# Redesigning a minibinder for a Comamonas HIT family protein

The target was a HIT family protein from Comamonas.

Target sequence: MVNDCIFCQIINGKSPAHILWEDENHMAFLSIFPNTPGFSVVVTKEHLPSYVVDLDDVRFANLFLAARKVCKMIDLGVDDVARTGIIAEGYGVDHAHIKLFPMHQTPKSWAQIKSNNNKVFSKYEGYISSHDGPRASDLELQLMAKKIKGI

Starting binder: PYRTEPTENLPPAEIDRLVDRQHELVDMPGSAQDPELKAEYKRIQRRLSAAGILPSYALGQPR

Predicted starting complex, target first:
């Protein structure tokens, strides 16, 4: 437990939260700064570093399984939400967590929903977006793929 | 901490049945896309809450 971590304070009952769900190792609660109604987080009760990709296999898997369960609670409980987005970025609070984004006014059956946004990020601006940017050239793609693959 | 003051008395077996069905709906693929299953889930939440059972706690327990 870290006294200056807001998630640790919520887990310890030292700071209030609107708790949605809890198991032995995880807690889910509403964000108090929602960018859409029902925006939530699922946190590990253990104070672990925020980059969830670096968690050991068991902790990584169990955190995502907890998030899946809470997504289903949101989807079942909120009338105009059929699906909840899952986001893990970790630059807000240095404590392992997953953000849950209820997608309001979405159809029950799959239908394509496209964004008009084509912004390209040259740097992280404090949020992740799933929108498409402009089509990249094949040369740009080949060079980036080589860099990631180490060739 | 997992119970509140009930406004409705339910037999323990009925509480168990509602908790089990709640878990089942959460785990069921496609349940959130079926309006009847969504409505059932909400009815279960209301009945558990009226019986003094916090639904969030019940879903965190093993089945």
């Amino acid at each position: 437990m870290v006294n200056d971590c807001i998630f640790c304070q919520i887990i310890n009952g030292k700071s209030p939260a609107h708790i949605l769900w809890e198991d032995e190792n995880h807690m889910a609660f509403l964000s108090i700064f929602p960018n859409t109604p029902g925006f939530s987080v699922v946190v590990t009760k253990e104070h672990l570093p925020s980059y969830v990709v670096d968690l050991d296999d068991v902790r990584f898997a169990n955190l995502f399984l907890a998030a899946r369960k809470v997504c289903k609670m949101i989807d079942l409980g909120v009338d105009d939400v059929a699906r909840t987005g899952i986001i893990a970025e970790g630059y807000g609070v240095d404590h392992a967590h997953i953000k849950l984004f209820p997608m309001h006014q979405t159809p029950k059956s799959w239908a394509q929903i496209k964004s008009n946004n084509n912004k390209v990020f040259s740097k992280y601006e404090g949020y992740i977006s799933s929108h498409d940017g402009p089509r990249a050239s094949d040369l740009e793609l080949q060079l980036m793929a080589k860099k990631i693959k180490g060739i | 901490p997992y119970r509140t003051e009930p406004t409705e008395n339910l037999p323990p077996a009925e509480i168990d049945r509602l908790v089990d069905r709640q878990h089942e709906l959460v785990d069921m693929p496609g349940s959130a896309q079926d309006p009847e299953l969504k409505a059932e889930y909400k009815r279960i939440q209301r009945r558990l809450s009226a019986a003094g059972i916090l639904p969030s706690y019940a879903l965190g327990q093993p089945r």

All structures and binding outcomes here were computed, and none was measured.

## Helix 1 and the following loop

The first mutant was Val26Ile/Gln33Tyr. In the binder's first helix, Val26 lay against target Lys69 and made a backbone hydrogen bond to Lys72. Loop residue Gln33 touched target Lys108 and hydrogen-bonded to the backbone of Ala82. The predicted effect was positive, and this became the reference. Ile26 reached target Lys72, Met73 and Leu76, while Tyr33 spread across Ala82, Arg83, Lys108 and Ser109 and hydrogen-bonded to Arg83. Either larger side chain could have helped by covering more surface.

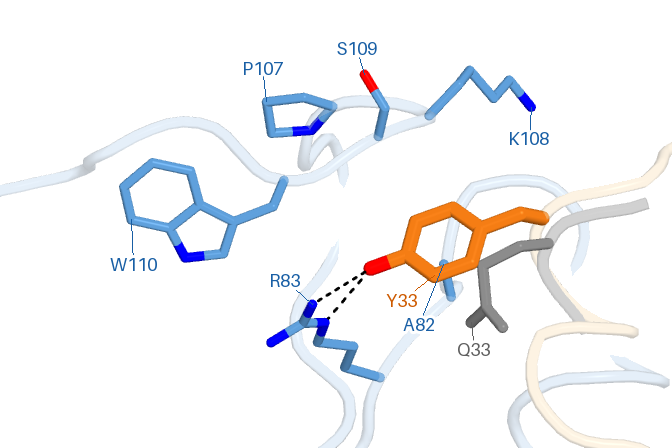
Gln33Tyr near target Ala82, Arg83, Lys108 and Ser109, with the old side chain gray, the new one orange and target residues blue. Dashes in these pictures mark polar contacts in a single prediction; a bond that most other predictions lack is treated as absent in the text.

Leu25Trp/Ala32Tyr changed a leucine that grazed target Lys72 and Leu76 and an alanine nestled against Asp75 and Ala82. It ranked far worse, with no reliable bound arrangement. Either bulky ring may have crowded the interface.

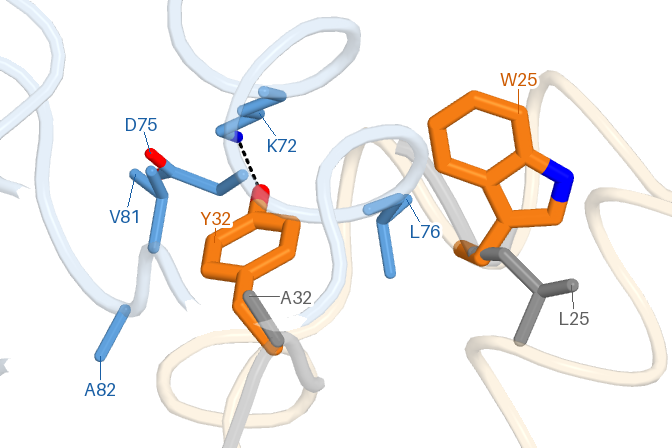
Leu25Trp/Ala32Tyr beside target Lys72, Asp75, Leu76 and Ala82.

Ala32Ser/Tyr41Glu altered the same alanine and a helix 2 tyrosine resting on target Leu76. The predicted effect was strongly negative, and the binder could not be placed with confidence. A carboxylate is a poor partner for leucine, though the serine may also have contributed.

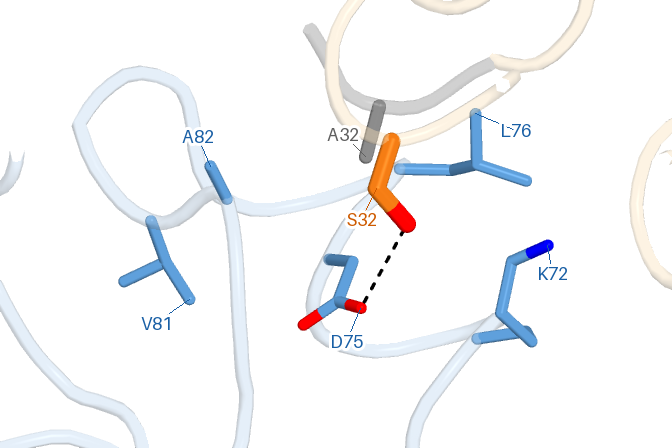
Ala32Ser near target Asp75 and Ala82.

Ala32Gly alone removed the methyl group facing target Asp75 and Ala82. It was expected to enhance affinity and became the reference. Gly32 only skimmed the target, but binder Ser31 now hydrogen-bonded to Lys72 and touched Leu76, while Ile26 lost its backbone bond. Glycine's small size and flexibility probably let the loop settle more comfortably.

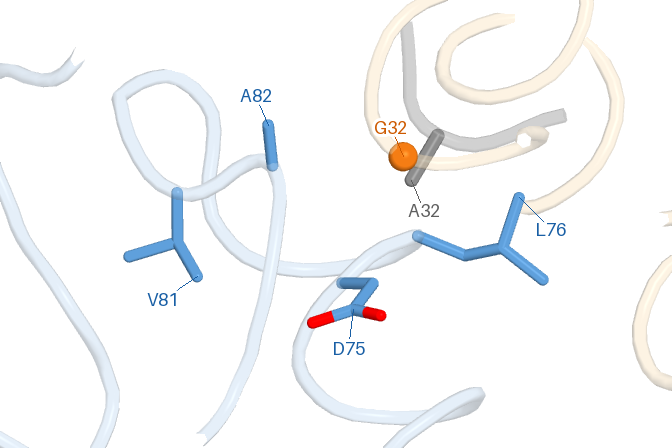
Ala32Gly facing target Asp75, Val81 and Ala82.

Ile26Tyr replaced the side chain seated among target Lys69, Lys72, Met73 and Leu76. This mutant ranked far lower and gave no trustworthy complex. A site that accepted valine and isoleucine seemed too tight for a long, rigid ring.

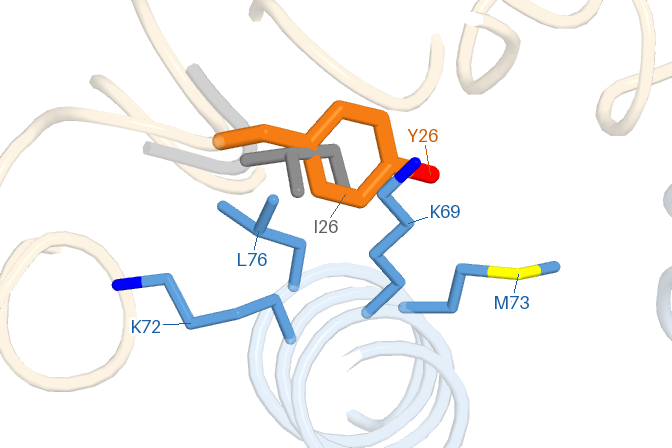
Ile26Tyr among target Lys69, Lys72, Met73 and Leu76.

## Around helices 2 and 3

In Leu54Asp/Ser56Ala, the original loop leucine had no lasting target contact, and the helix 3 serine brushed target Leu20, Trp21, Glu22 and Met73. The pair ranked higher and was carried forward. Asp54 stayed off the target and Ala56 made only faint contact, so the interface did not explain the gain. Both might stabilize the start of helix 3.

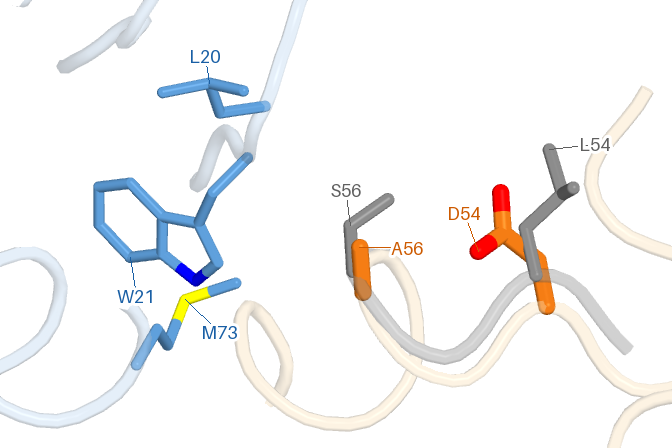
Leu54Asp/Ser56Ala with target Leu20, Trp21 and Met73.

Leu37Met changed a helix 2 residue that just reached target Leu76. Predicted affinity was essentially unchanged, and the reference stayed. Methionine made the same glancing contact, suggesting a peripheral position.

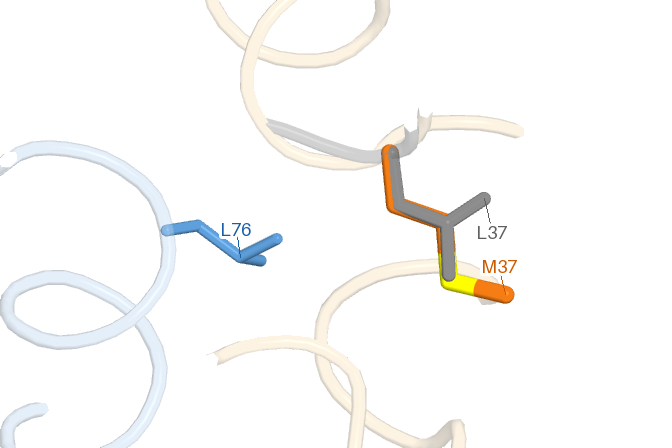
Leu37Met next to target Leu76.

## The loop and its flanking helices

Gly32Asp/Tyr33Thr replaced the glycine skimming target Asp75, Val81 and Ala82, and the tyrosine spanning Ala82, Arg83, Lys108 and Ser109. It was expected to reduce affinity sharply. Asp32 formed a salt bridge with target Lys72 but sat close to the like-charged Asp75, and Thr33 retained only Lys108. Binder Ile26 and Ser31 also left Leu76. Repulsion and lost coverage plausibly outweighed the new bridge.

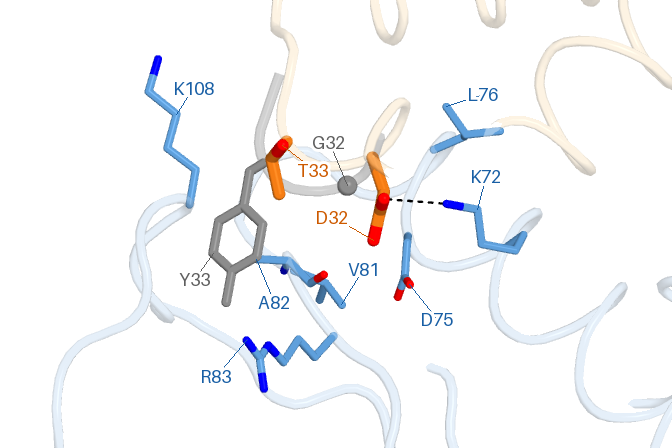
Gly32Asp/Tyr33Thr near target Lys72, Asp75, Arg83 and Lys108.

Gly32Ala/Tyr41Ile/Lys42Glu changed that glycine again, along with the tyrosine on target Leu76 and Gly77 and a lysine that touched Gly77 and paired with Asp79. The mutant ranked far worse, without a dependable binding geometry. Ala32 had been compatible with a modelled complex earlier, which cast suspicion on helix 2, where Glu42 would be likely to repel target Asp79.

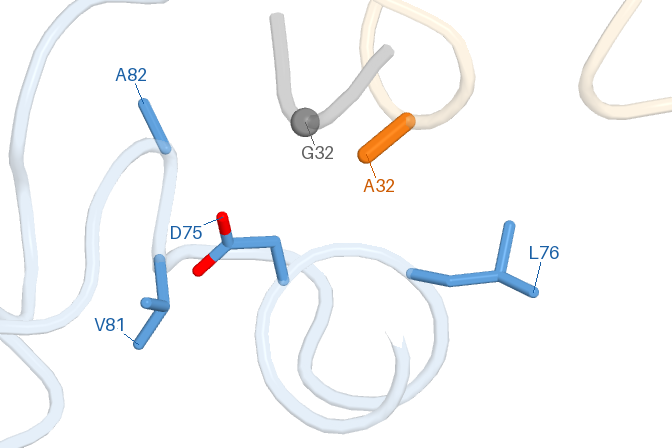
Gly32Ala beside target Asp75, Val81 and Ala82.

Next came Ile26Leu/Gly30Asn/Ala58Tyr. Ile26 contacted target Lys69, Lys72, Met73 and Leu76, Gly30 grazed Lys72, and Ala58 had no persistent partner. The predicted effect was positive, making this the reference. Leu26 kept those contacts except Met73, Asn30 lightly met Lys72 and Arg83, and Tyr58 remained unengaged. The contacts offered no clear explanation, and no replacement could be credited individually.

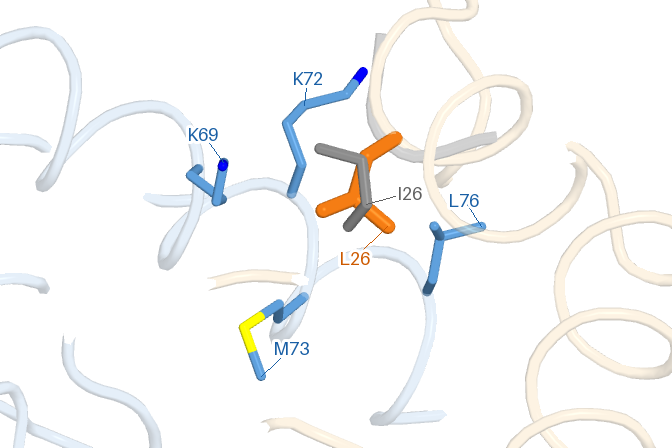
Ile26Leu against target Lys69, Lys72, Met73 and Leu76.

## The patches around target Trp21 and Leu76

Leu59Phe altered a helix 3 residue that rested on target Met73 and made backbone hydrogen bonds to Trp21 and Lys69. It ranked lower. Phe59 lay against Trp21 and Met73, but those bonds disappeared, perhaps because the ring displaced the binder's backbone.

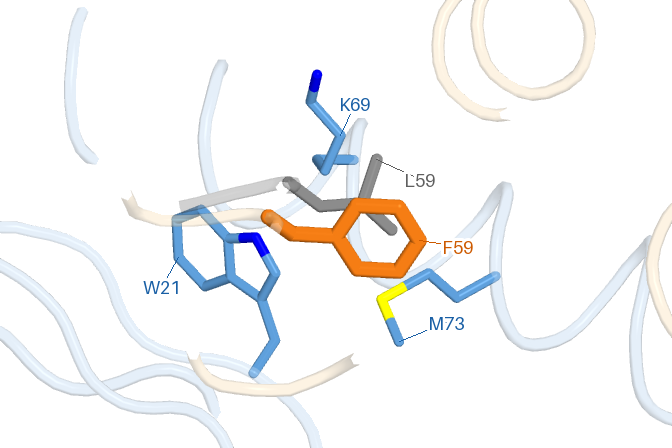
Leu59Phe near target Trp21, Lys69 and Met73.

Leu25Arg/Gly60Lys put positive charges at two marginal positions: Leu25 brushed target Leu76, and Gly60 skirted the stretch from Trp21 to Glu24. The predicted effect was negative. Arg25 remained marginal, and Lys60 touched target Asp23 without a salt bridge. Binder Tyr41 lost Gly77, but new contacts appeared elsewhere, leaving the cause unclear.

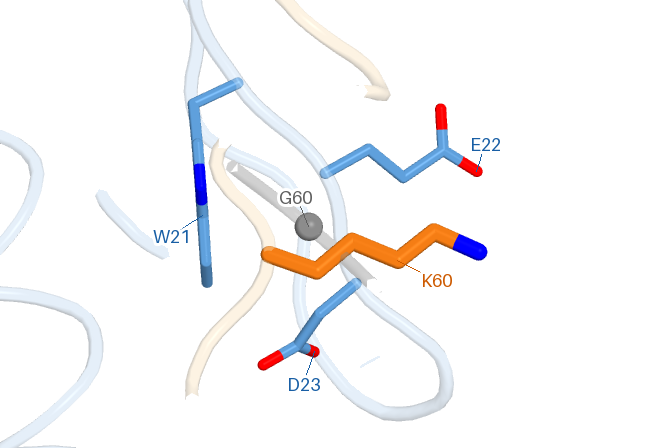
Gly60Lys alongside target Trp21, Glu22 and Asp23.

Tyr41Phe removed the hydroxyl from the ring lying on target Leu76 and Gly77. It ranked about level with the reference and was not kept. Phe41 still covered Leu76, though not Gly77, so the hydroxyl appeared dispensable.

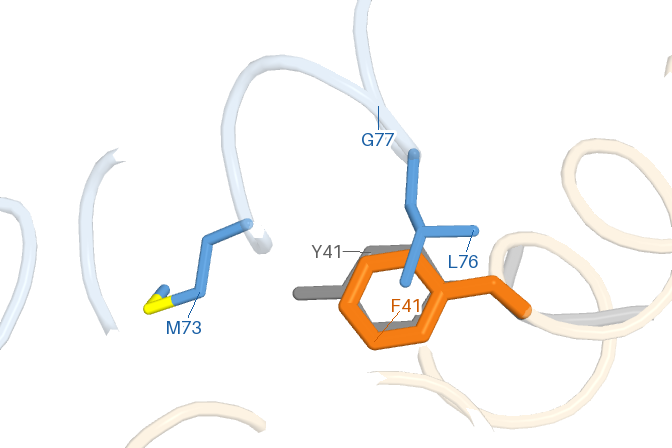
Tyr41Phe by target Leu76 and Gly77.

Leu59Ala shortened the leucine that sat on target Met73 and whose backbone bonded to Trp21 and Lys69. This replacement was expected to reduce affinity. Ala59 still touched Met73 but lost the hydrogen bonds, and a new salt bridge from binder Asp27 to target Lys69 did not compensate. With a larger and a smaller residue both losing these bonds, leucine seemed the size that positioned the backbone for them.

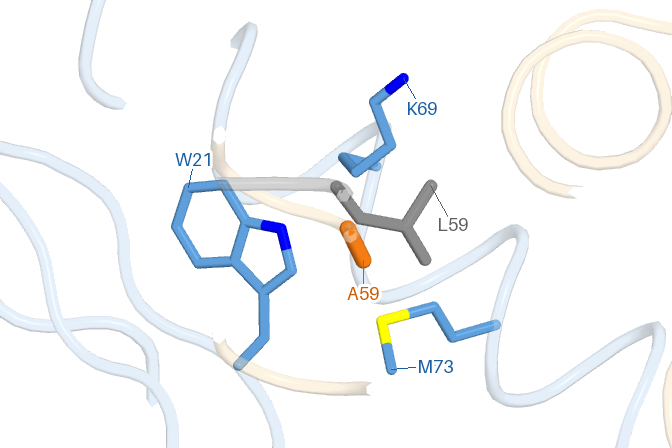
Leu59Ala with target Trp21, Lys69 and Met73.

## Helix 2 and the preceding loop

In Met28Trp/Lys38His/Lys42Gln, the original methionine made a backbone hydrogen bond to target Lys72. Lys38 touched Leu76 and bonded to the backbone of target Asp75, Val78 and Val81, while Lys42 paired with Asp79. The mutant ranked far lower. Trp28 preserved its bond, but His38 bonded to the Asp75 and Leu76 backbone, missing Val78 and Val81. Gln42 traded the salt bridge for hydrogen bonds to Leu76, Gly77 and Asp79. Losing both lysines probably mattered, since their positive tips suit exposed carbonyls and a carboxylate at the end of a target helix.

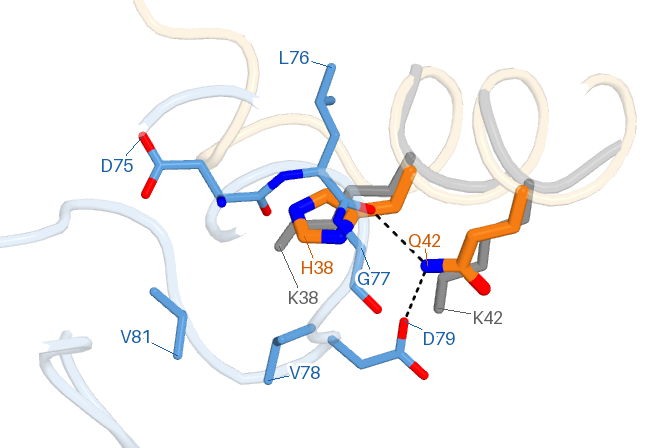
Lys38His/Lys42Gln along target Asp75 to Asp79 and Val81.

Gly32Tyr/Tyr41Gln replaced the glycine near target Asp75, Val81 and Ala82 and the ring on Leu76 and Gly77. Its predicted effect was heavily negative, and no convincing complex emerged. Crowding at binder position 32, weaker nonpolar contact at 41, or both could account for this.

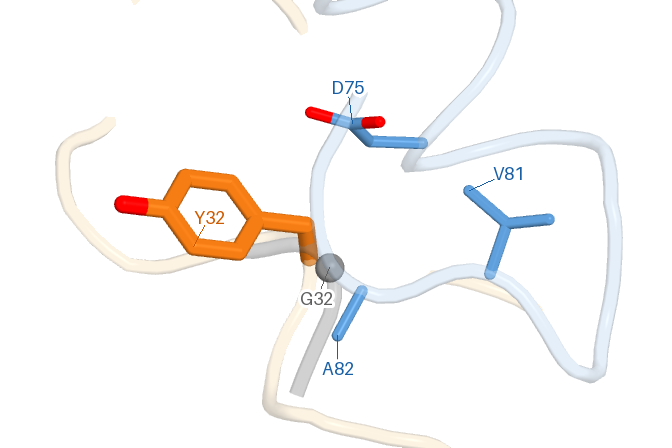
Gly32Tyr facing target Asp75, Val81 and Ala82.

## What the predictions favor

The best design was Val26Leu/Gly30Asn/Ala32Gly/Gln33Tyr/Leu54Asp/Ser56Ala/Ala58Tyr relative to the start. It ranked far better than the starting binder and had a confidently predicted interface.

Final binder: PYRTEPTENLPPAEIDRLVDRQHELLDMPNSGYDPELKAEYKRIQRRLSAAGIDPAYYLGQPR

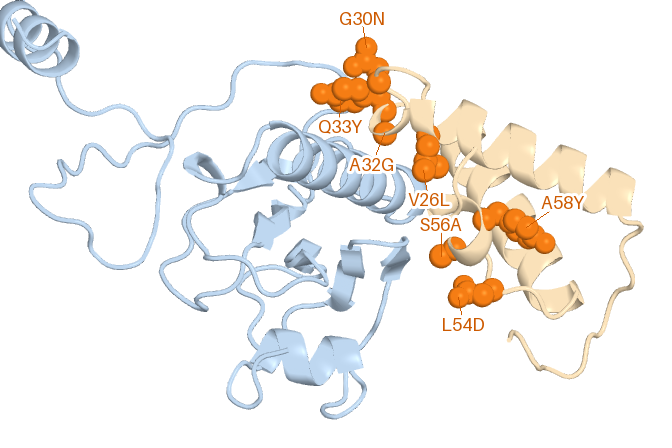
The final complex, with the target pale blue, the binder pale orange and side chains that differ from the start as orange spheres.

The predictions favored nonpolar cover for the target helix bearing Leu76 and Met73: a medium aliphatic residue at binder position 26, an aromatic ring at 41 and leucine at 59. In the binder's loop, the Met28 backbone and Ser31 held target Lys72, glycine was preferred at 32, and Tyr33 covered the patch around Arg83 and Lys108. Binder Lys38 and Lys42 supplied positive charge for the target's backbone carbonyls and Asp79.

The clearest things to avoid were tyrosine at binder position 26 and phenylalanine or alanine at 59. Bulk or negative charge at 32, nonaromatic residues at 41 and loss of the helix 2 lysines also looked unfavorable, though these were tested only in combination with other replacements.